# A nanobody interface on a Planctomycetota STAS domain

The binder covers a strand edge, the helices beside it and the C-terminal end of the target sequence, which comes from a STAS domain-containing protein of Planctomycetota. It is a 126-residue nanobody whose CDR3 loop runs along the strand, while CDR1, CDR2 and the framework meet the last helix.

Target sequence: MPLNTWSDDILIAELSDEPMFSEDMDGLLQRLEESVKSEESIPNIIVDLKSVATVNSSNLGALLKLRTTLGQNDRRILICSVSDGVWTALLATGLDRVFAFSEDVTTALAMLQLEG

Starting binder: QVQLVESGGGLVQAGGSLRLSCAASGRTSSIQKTGWFRQAQGKEREFVATISSSSGSTYYTNSVKGRFTISRDDATNTVYLQMNSLKPEDTAIYYCAAIARIPRGGGPGPYYSAYWGQGTQVTVSS

All structures and binding changes here are computed predictions, not experimental observations. Numbering is sequential along each chain and follows no antibody scheme, and residues belong to the binder unless marked as the target's. Each mutant is made from and compared with the reference, the best design so far.

## CDR3 and its surroundings

The first mutant, p.Pro110Trp, replaces a CDR3 proline that rests on target Ala100 and pairs its backbone with target Phe101. For binding, the mutation is predicted to be detrimental, and it is dropped. The tryptophan only grazes target Trp87 and Phe101. Ser113 gains a hydrogen bond to target Glu103, but Arg104 loses its bond to target Ser83, and Gly105 and Tyr111 release target Trp87. The bulky ring probably unseats the loop.

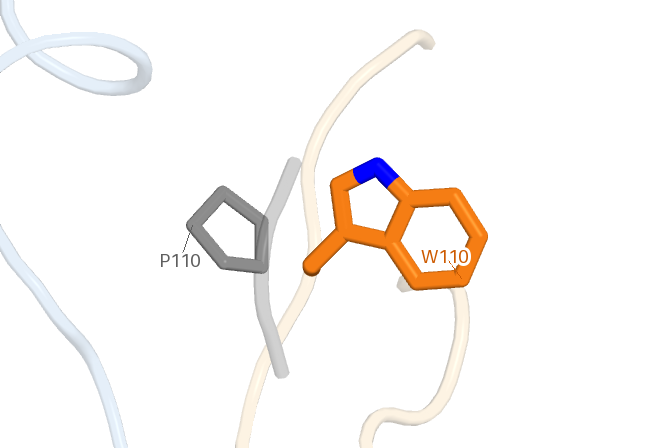
Close-up of p.Pro110Trp with the old binder laid onto the new pose, old side chain gray and new orange; target residues, elsewhere blue, are too distant to draw. Each close-up shows one of several predicted models, with close polar atoms joined by dashes; a bond that most other predictions lack is treated as absent in the text.

In CDR3, p.Arg104Ile comes with p.Pro108Gly. Arg104 forms a salt bridge with target Asp84, hydrogen-bonds to the backbone of target Val82 and Ser83, and lies against target Trp87; Pro108 brushes target Asp96. Should both mutations be made, recognition is expected to deteriorate sharply. The mutant has no reliable placement and is discarded. Losing arginine's polar contacts is a plausible cause, though glycine may also loosen the loop.

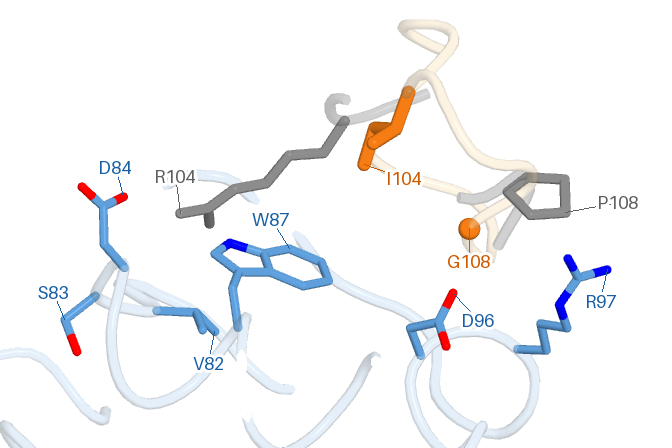
Mutations p.Arg104Ile and p.Pro108Gly, with target Val82, Ser83, Asp84, Trp87, Asp96 and Arg97.

The pair p.Gly35Leu and p.Gly105Ser alters a CDR1 glycine that skims target Leu114 and a CDR3 glycine whose backbone bonds to target Trp87. The binder is now predicted to bind far less readily, so both glycines stay. No dependable structure shows why, but either site may lack room for a side chain.

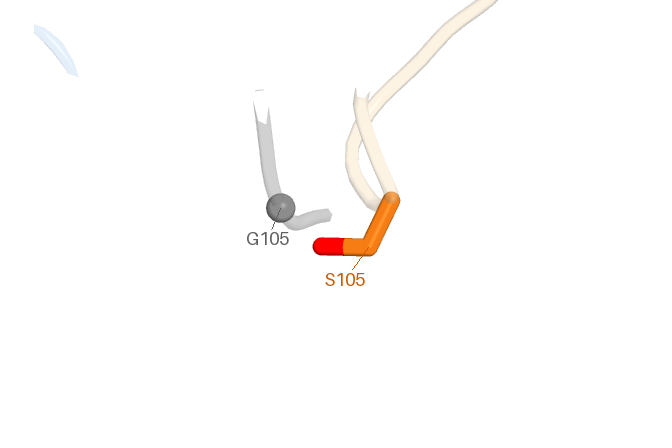
Mutation p.Gly105Ser, with no target residue near enough to draw.

Next, p.Ile99Trp and p.Tyr111Thr change CDR3 residues that sit against target Ala110, Met111 and Leu114, and against target Trp87 and Phe101, respectively. The modelled interface is likely far worse than that of the reference, which stands. The binding geometry is uncertain; crowding at 99 or loss of the ring at 111 could be responsible.

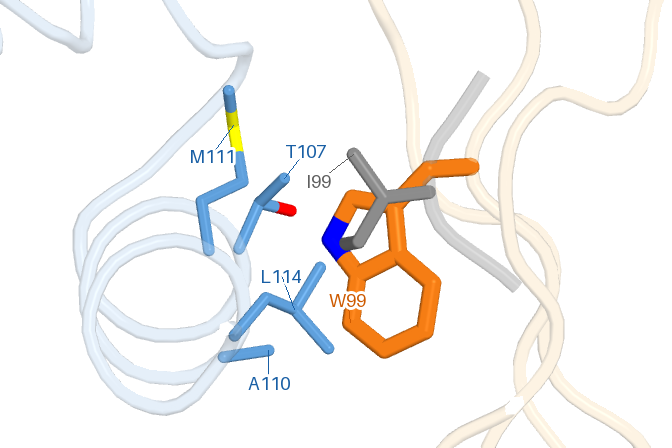
Mutation p.Ile99Trp, with target Thr107, Ala110, Met111 and Leu114.

## The middle of CDR3 and the target's helix end

Mutation p.Gly106Glu replaces a CDR3 glycine in faint contact with target Leu91. Carrying it, the binder is predicted to bind better, and it becomes the reference. The glutamate finds no lasting partner. Instead, Ile102 and Ser113 engage target Glu103, and the backbone bond to target Trp87 passes from Gly105 to Arg104. The benefit seems indirect, perhaps a shift in loop shape.

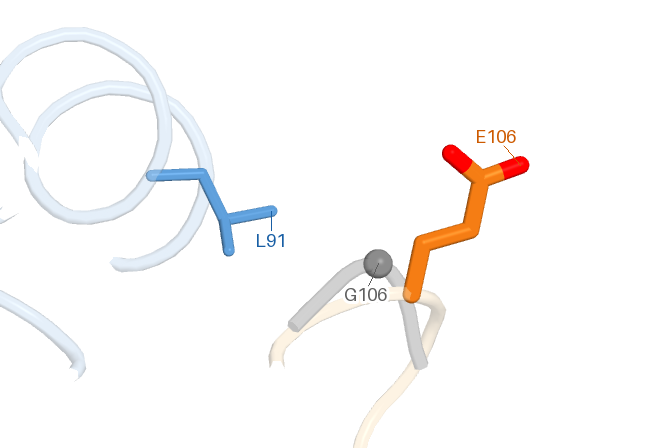
Mutation p.Gly106Glu, with target Leu91.

In CDR1, p.Lys33Leu replaces a lysine lying against target Leu114 and Glu115. The change seems to hurt predicted binding and is set aside. Leucine touches the same residues, but CDR3 loses contacts: Ile102 with target Glu103, Arg104 with target Ser83, and Tyr111 with target Trp87. In this background, removing a positive charge near target Glu115 may shift how the binder sits.

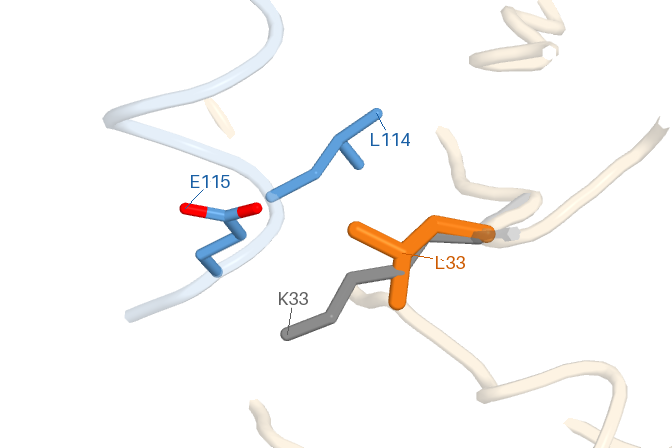
Mutation p.Lys33Leu, with target Leu114 and Glu115.

On its own, p.Arg104Thr removes the arginine that holds target Val82, Ser83, Asp84 and Trp87. As far as predicted binding goes, it is severely detrimental and is rejected. No trustworthy pose remains. This mutant isolates position 104, suggesting that a short, neutral side chain cannot replace arginine's reach and charge.

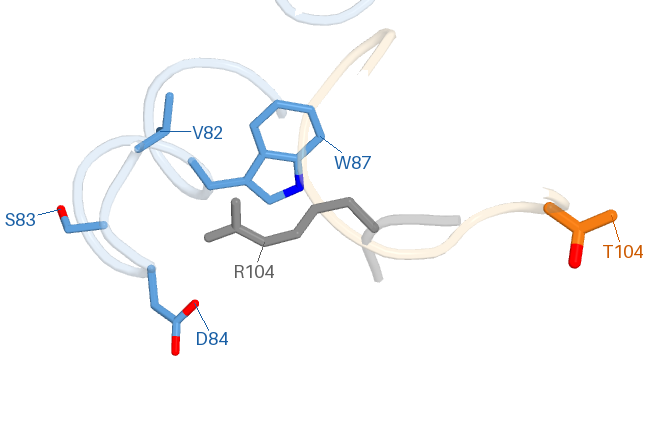
The p.Arg104Thr mutant laid onto the earlier pose, with target Val82, Ser83, Asp84 and Trp87.

In CDR2, p.Ser52Tyr accompanies the CDR3 reversion p.Glu106Gly; neither outgoing residue has a stable target contact. With both made, recognition is expected to improve, and this mutant becomes the reference. Tyr52 lightly meets target Leu114 and Glu115, Gly106 again skims target Leu91, and Lys33 bonds to the backbone of target Met111. Gly105 takes back the bond to target Trp87 from Arg104. Tyrosine may help seat the helix end, but the two effects cannot be separated.

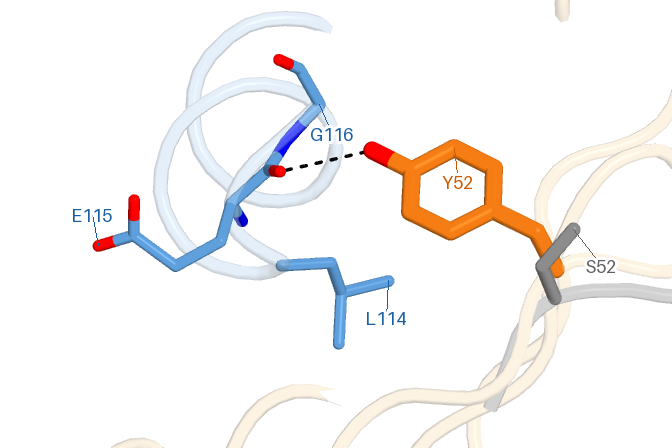
Mutation p.Ser52Tyr, with target Leu114, Glu115 and Gly116.

The combination of p.Gly35Trp and p.Arg104Leu changes the glycine beside target Leu114 and the arginine bridging to target Asp84. The binder now binds much less readily in the prediction, and neither mutation is kept. It cannot be placed with confidence. Leucine cannot form the salt bridge, and tryptophan may crowd the helix.

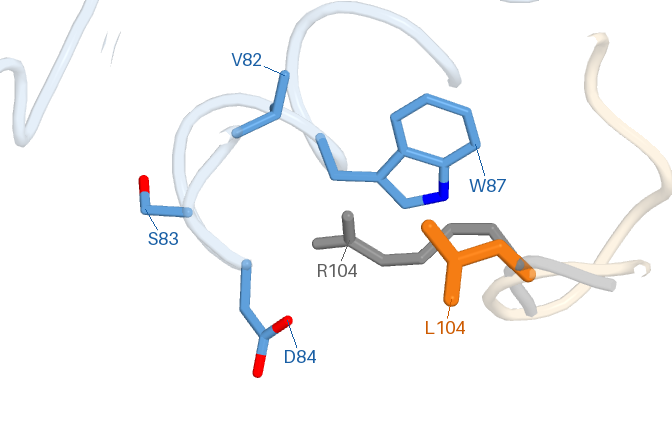
Mutation p.Arg104Leu, laid onto the earlier pose, with target Val82, Ser83, Asp84 and Trp87.

## The strand edge

Mutations p.Tyr111Trp and p.Tyr112Arg affect adjacent CDR3 tyrosines. Tyr111 here lies along target Phe101, Ser102 and Glu103, while Tyr112 pairs its backbone with target Phe101 and Glu103 and leans on target Met111. The computed interface is likely much poorer than the reference's, so the tyrosines remain. No clear pose emerges; either substitution could disturb the packing that supports the backbone pairing.

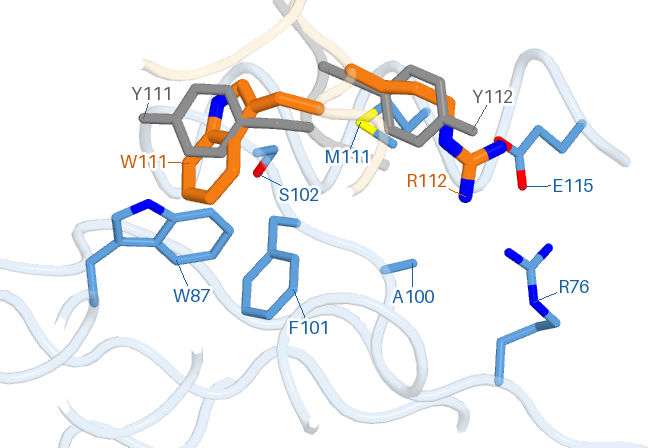
Mutations p.Tyr111Trp and p.Tyr112Arg, with target residues including Trp87, Phe101, Ser102 and Met111.

Together, p.Arg104His and p.Tyr112Ser replace the partners of target Asp84 and Met111. Carrying them, the binder is predicted to bind far worse than the reference, and both are dropped. Its position is unresolved. Histidine is shorter than arginine and mostly neutral, and serine offers little packing surface, so both sites may suffer.

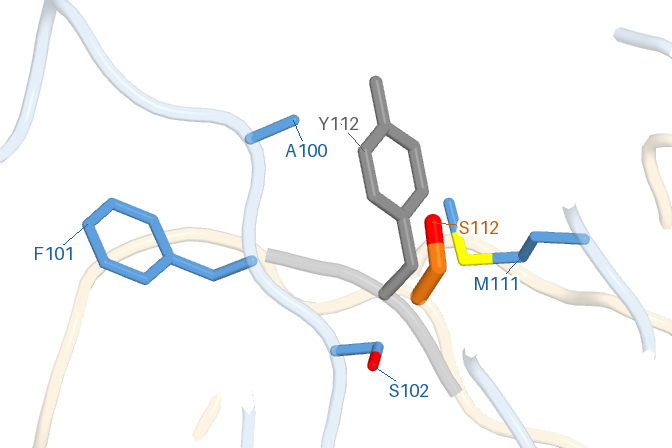
Mutation p.Tyr112Ser, with target Ala100, Phe101, Ser102 and Met111.

A triple mutant combines p.Lys33Arg, p.Gly107Pro and p.Tyr112Lys. Lys33 contacts target Met111 and Leu114, Gly107 in CDR3 grazes target Leu91 and Asp96, and Tyr112 lines the strand. The set appears to hurt modelled binding badly and is not retained. Without a credible pose, the cause is open: proline may strain the loop, or lysine may fit poorly against nonpolar target Met111.

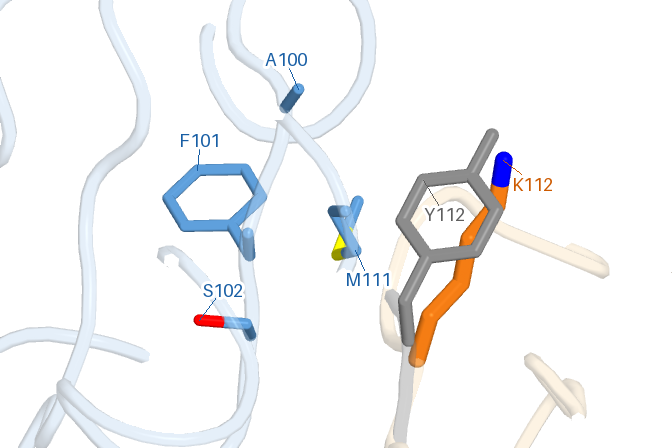
Mutation p.Tyr112Lys, with target Ala100, Phe101, Ser102 and Met111.

Within CDR3, p.Gly106Pro, p.Tyr112His and p.Ala114Tyr alter the glycine near target Leu91, the strand-pairing tyrosine, and an alanine that touches target Thr107 and bonds to it through its backbone. For predicted binding they are highly detrimental, and the reference is unchanged. The mutant has no convincing placement. A stiffer loop, weaker packing at 112 or crowding at 114 could each contribute.

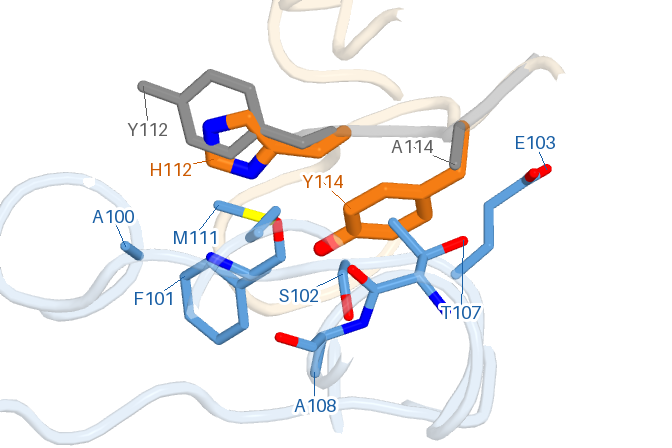
Mutations p.Tyr112His and p.Ala114Tyr, laid onto the earlier pose, with target residues including Phe101, Glu103, Thr107 and Met111.

## The charged rim

Another mutant joins p.Lys33Leu, p.Tyr52Arg and p.Pro108Thr. Lys33 bonds to the backbone of target Met111 and touches target Leu114, Tyr52 brushes target Leu114 and Glu115, and Pro108 now rests on target Arg97. Should all three be made, recognition is predicted to improve, and they enter the reference. Leu33 meets target Glu115, Arg52 just reaches it, and the Thr108 backbone bonds to target Asp96, while Ser113 loses its bond to target Glu103. Since p.Lys33Leu alone was unfavorable, its companions may compensate, perhaps with Arg52 restoring positive charge near the helix end.

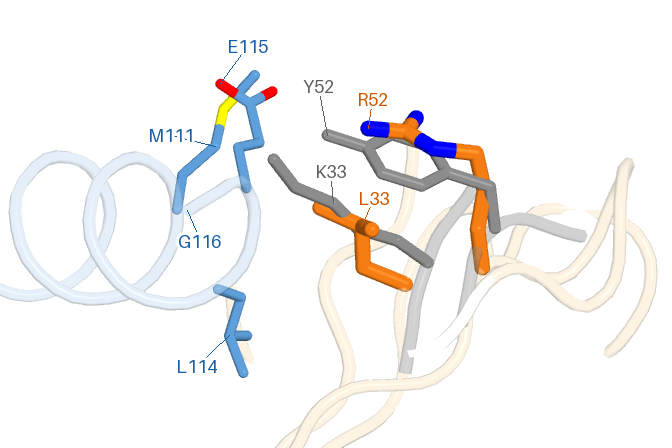
Mutations p.Lys33Leu and p.Tyr52Arg, with target Met111, Leu114, Glu115 and Gly116.

The pair p.Thr50Ser and p.Ser113Asp changes a CDR2 threonine that touches target Leu114 and bonds to its backbone, and a CDR3 serine loosely contacting target Glu103 and Thr107. The binder is now predicted to bind more readily and becomes the reference. Ser50 preserves threonine's contacts, Asp113 hydrogen-bonds to target Thr107, and Arg52 forms a salt bridge with target Glu115. These gains apparently outweigh placing Asp113 against the like charge of target Glu103, though neither mutation can be credited alone.

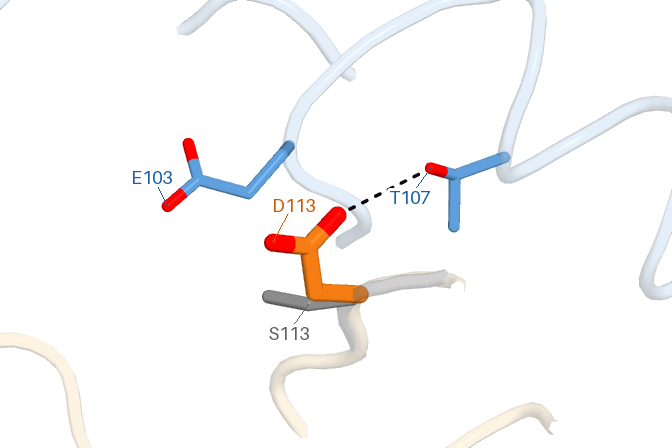
Mutation p.Ser113Asp, with target Glu103 and Thr107.

Mutation p.Thr108Arg replaces the CDR3 threonine whose backbone bonds to target Asp96. The predicted interface is likely worse than the reference's, so threonine stays. The backbone bond survives and Tyr111 gains contact with target Ser102, but Arg108 presses against target Arg97. Repulsion between the positive charges is the probable cost.

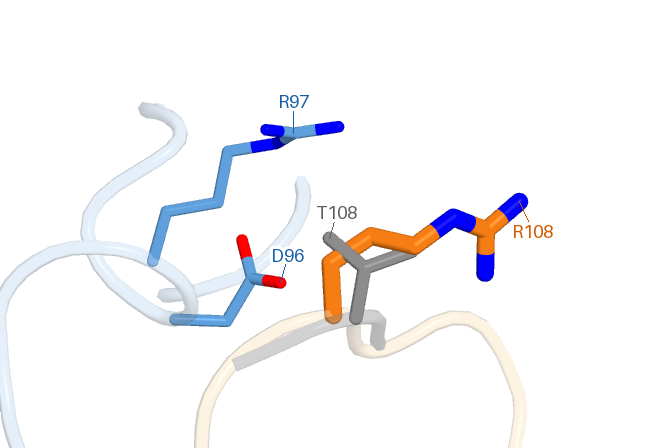
Mutation p.Thr108Arg, with target Asp96 and Arg97.

## The whole interface

The best design carries p.Lys33Leu, p.Thr50Ser, p.Ser52Arg, p.Pro108Thr and p.Ser113Asp relative to the start. It is predicted to bind far better than the starting binder, with a confidently modelled interface.

Final binder: QVQLVESGGGLVQAGGSLRLSCAASGRTSSIQLTGWFRQAQGKEREFVASIRSSSGSTYYTNSVKGRFTISRDDATNTVYLQMNSLKPEDTAIYYCAAIARIPRGGGTGPYYDAYWGQGTQVTVSS

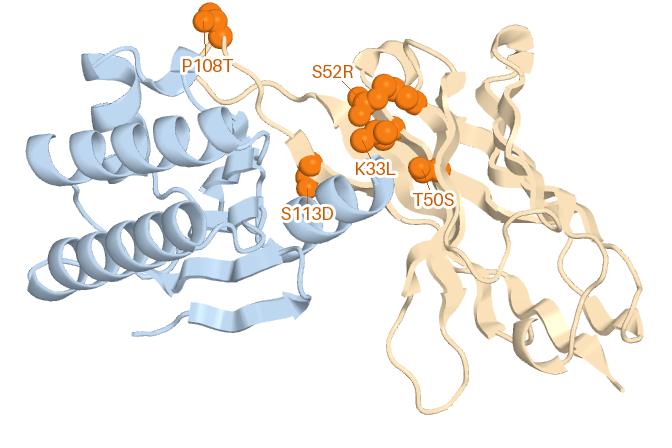
The final complex, target pale blue and binder pale orange, with side chains that differ from the start as orange spheres.

The predictions favor a long, positive side chain at binder position 104, facing target Asp84 and Trp87; every mutant lacking this arginine fares far worse. Along the strand they favor Pro110, Tyr111 and Tyr112, which combine backbone pairing with ring packing, although the tyrosines are only ever changed alongside other residues. Around target Leu114, they favor keeping the hydrophobic surface of Phe37, Phe47 and Ile99, with a small hydroxyl side chain at 50.

At the rim, the favored combination has Arg52 opposite target Glu115, Asp113 bonded to target Thr107, and neutral Thr108 beside target Asp96. Positions 33 and 106 appear to depend on context. The predictions argue against positive charge next to target Arg97 and tryptophan at 110. More tentatively, because those mutations come in combinations, they discourage added bulk at 35, 99, 105 and 114, and proline at 106 or 107.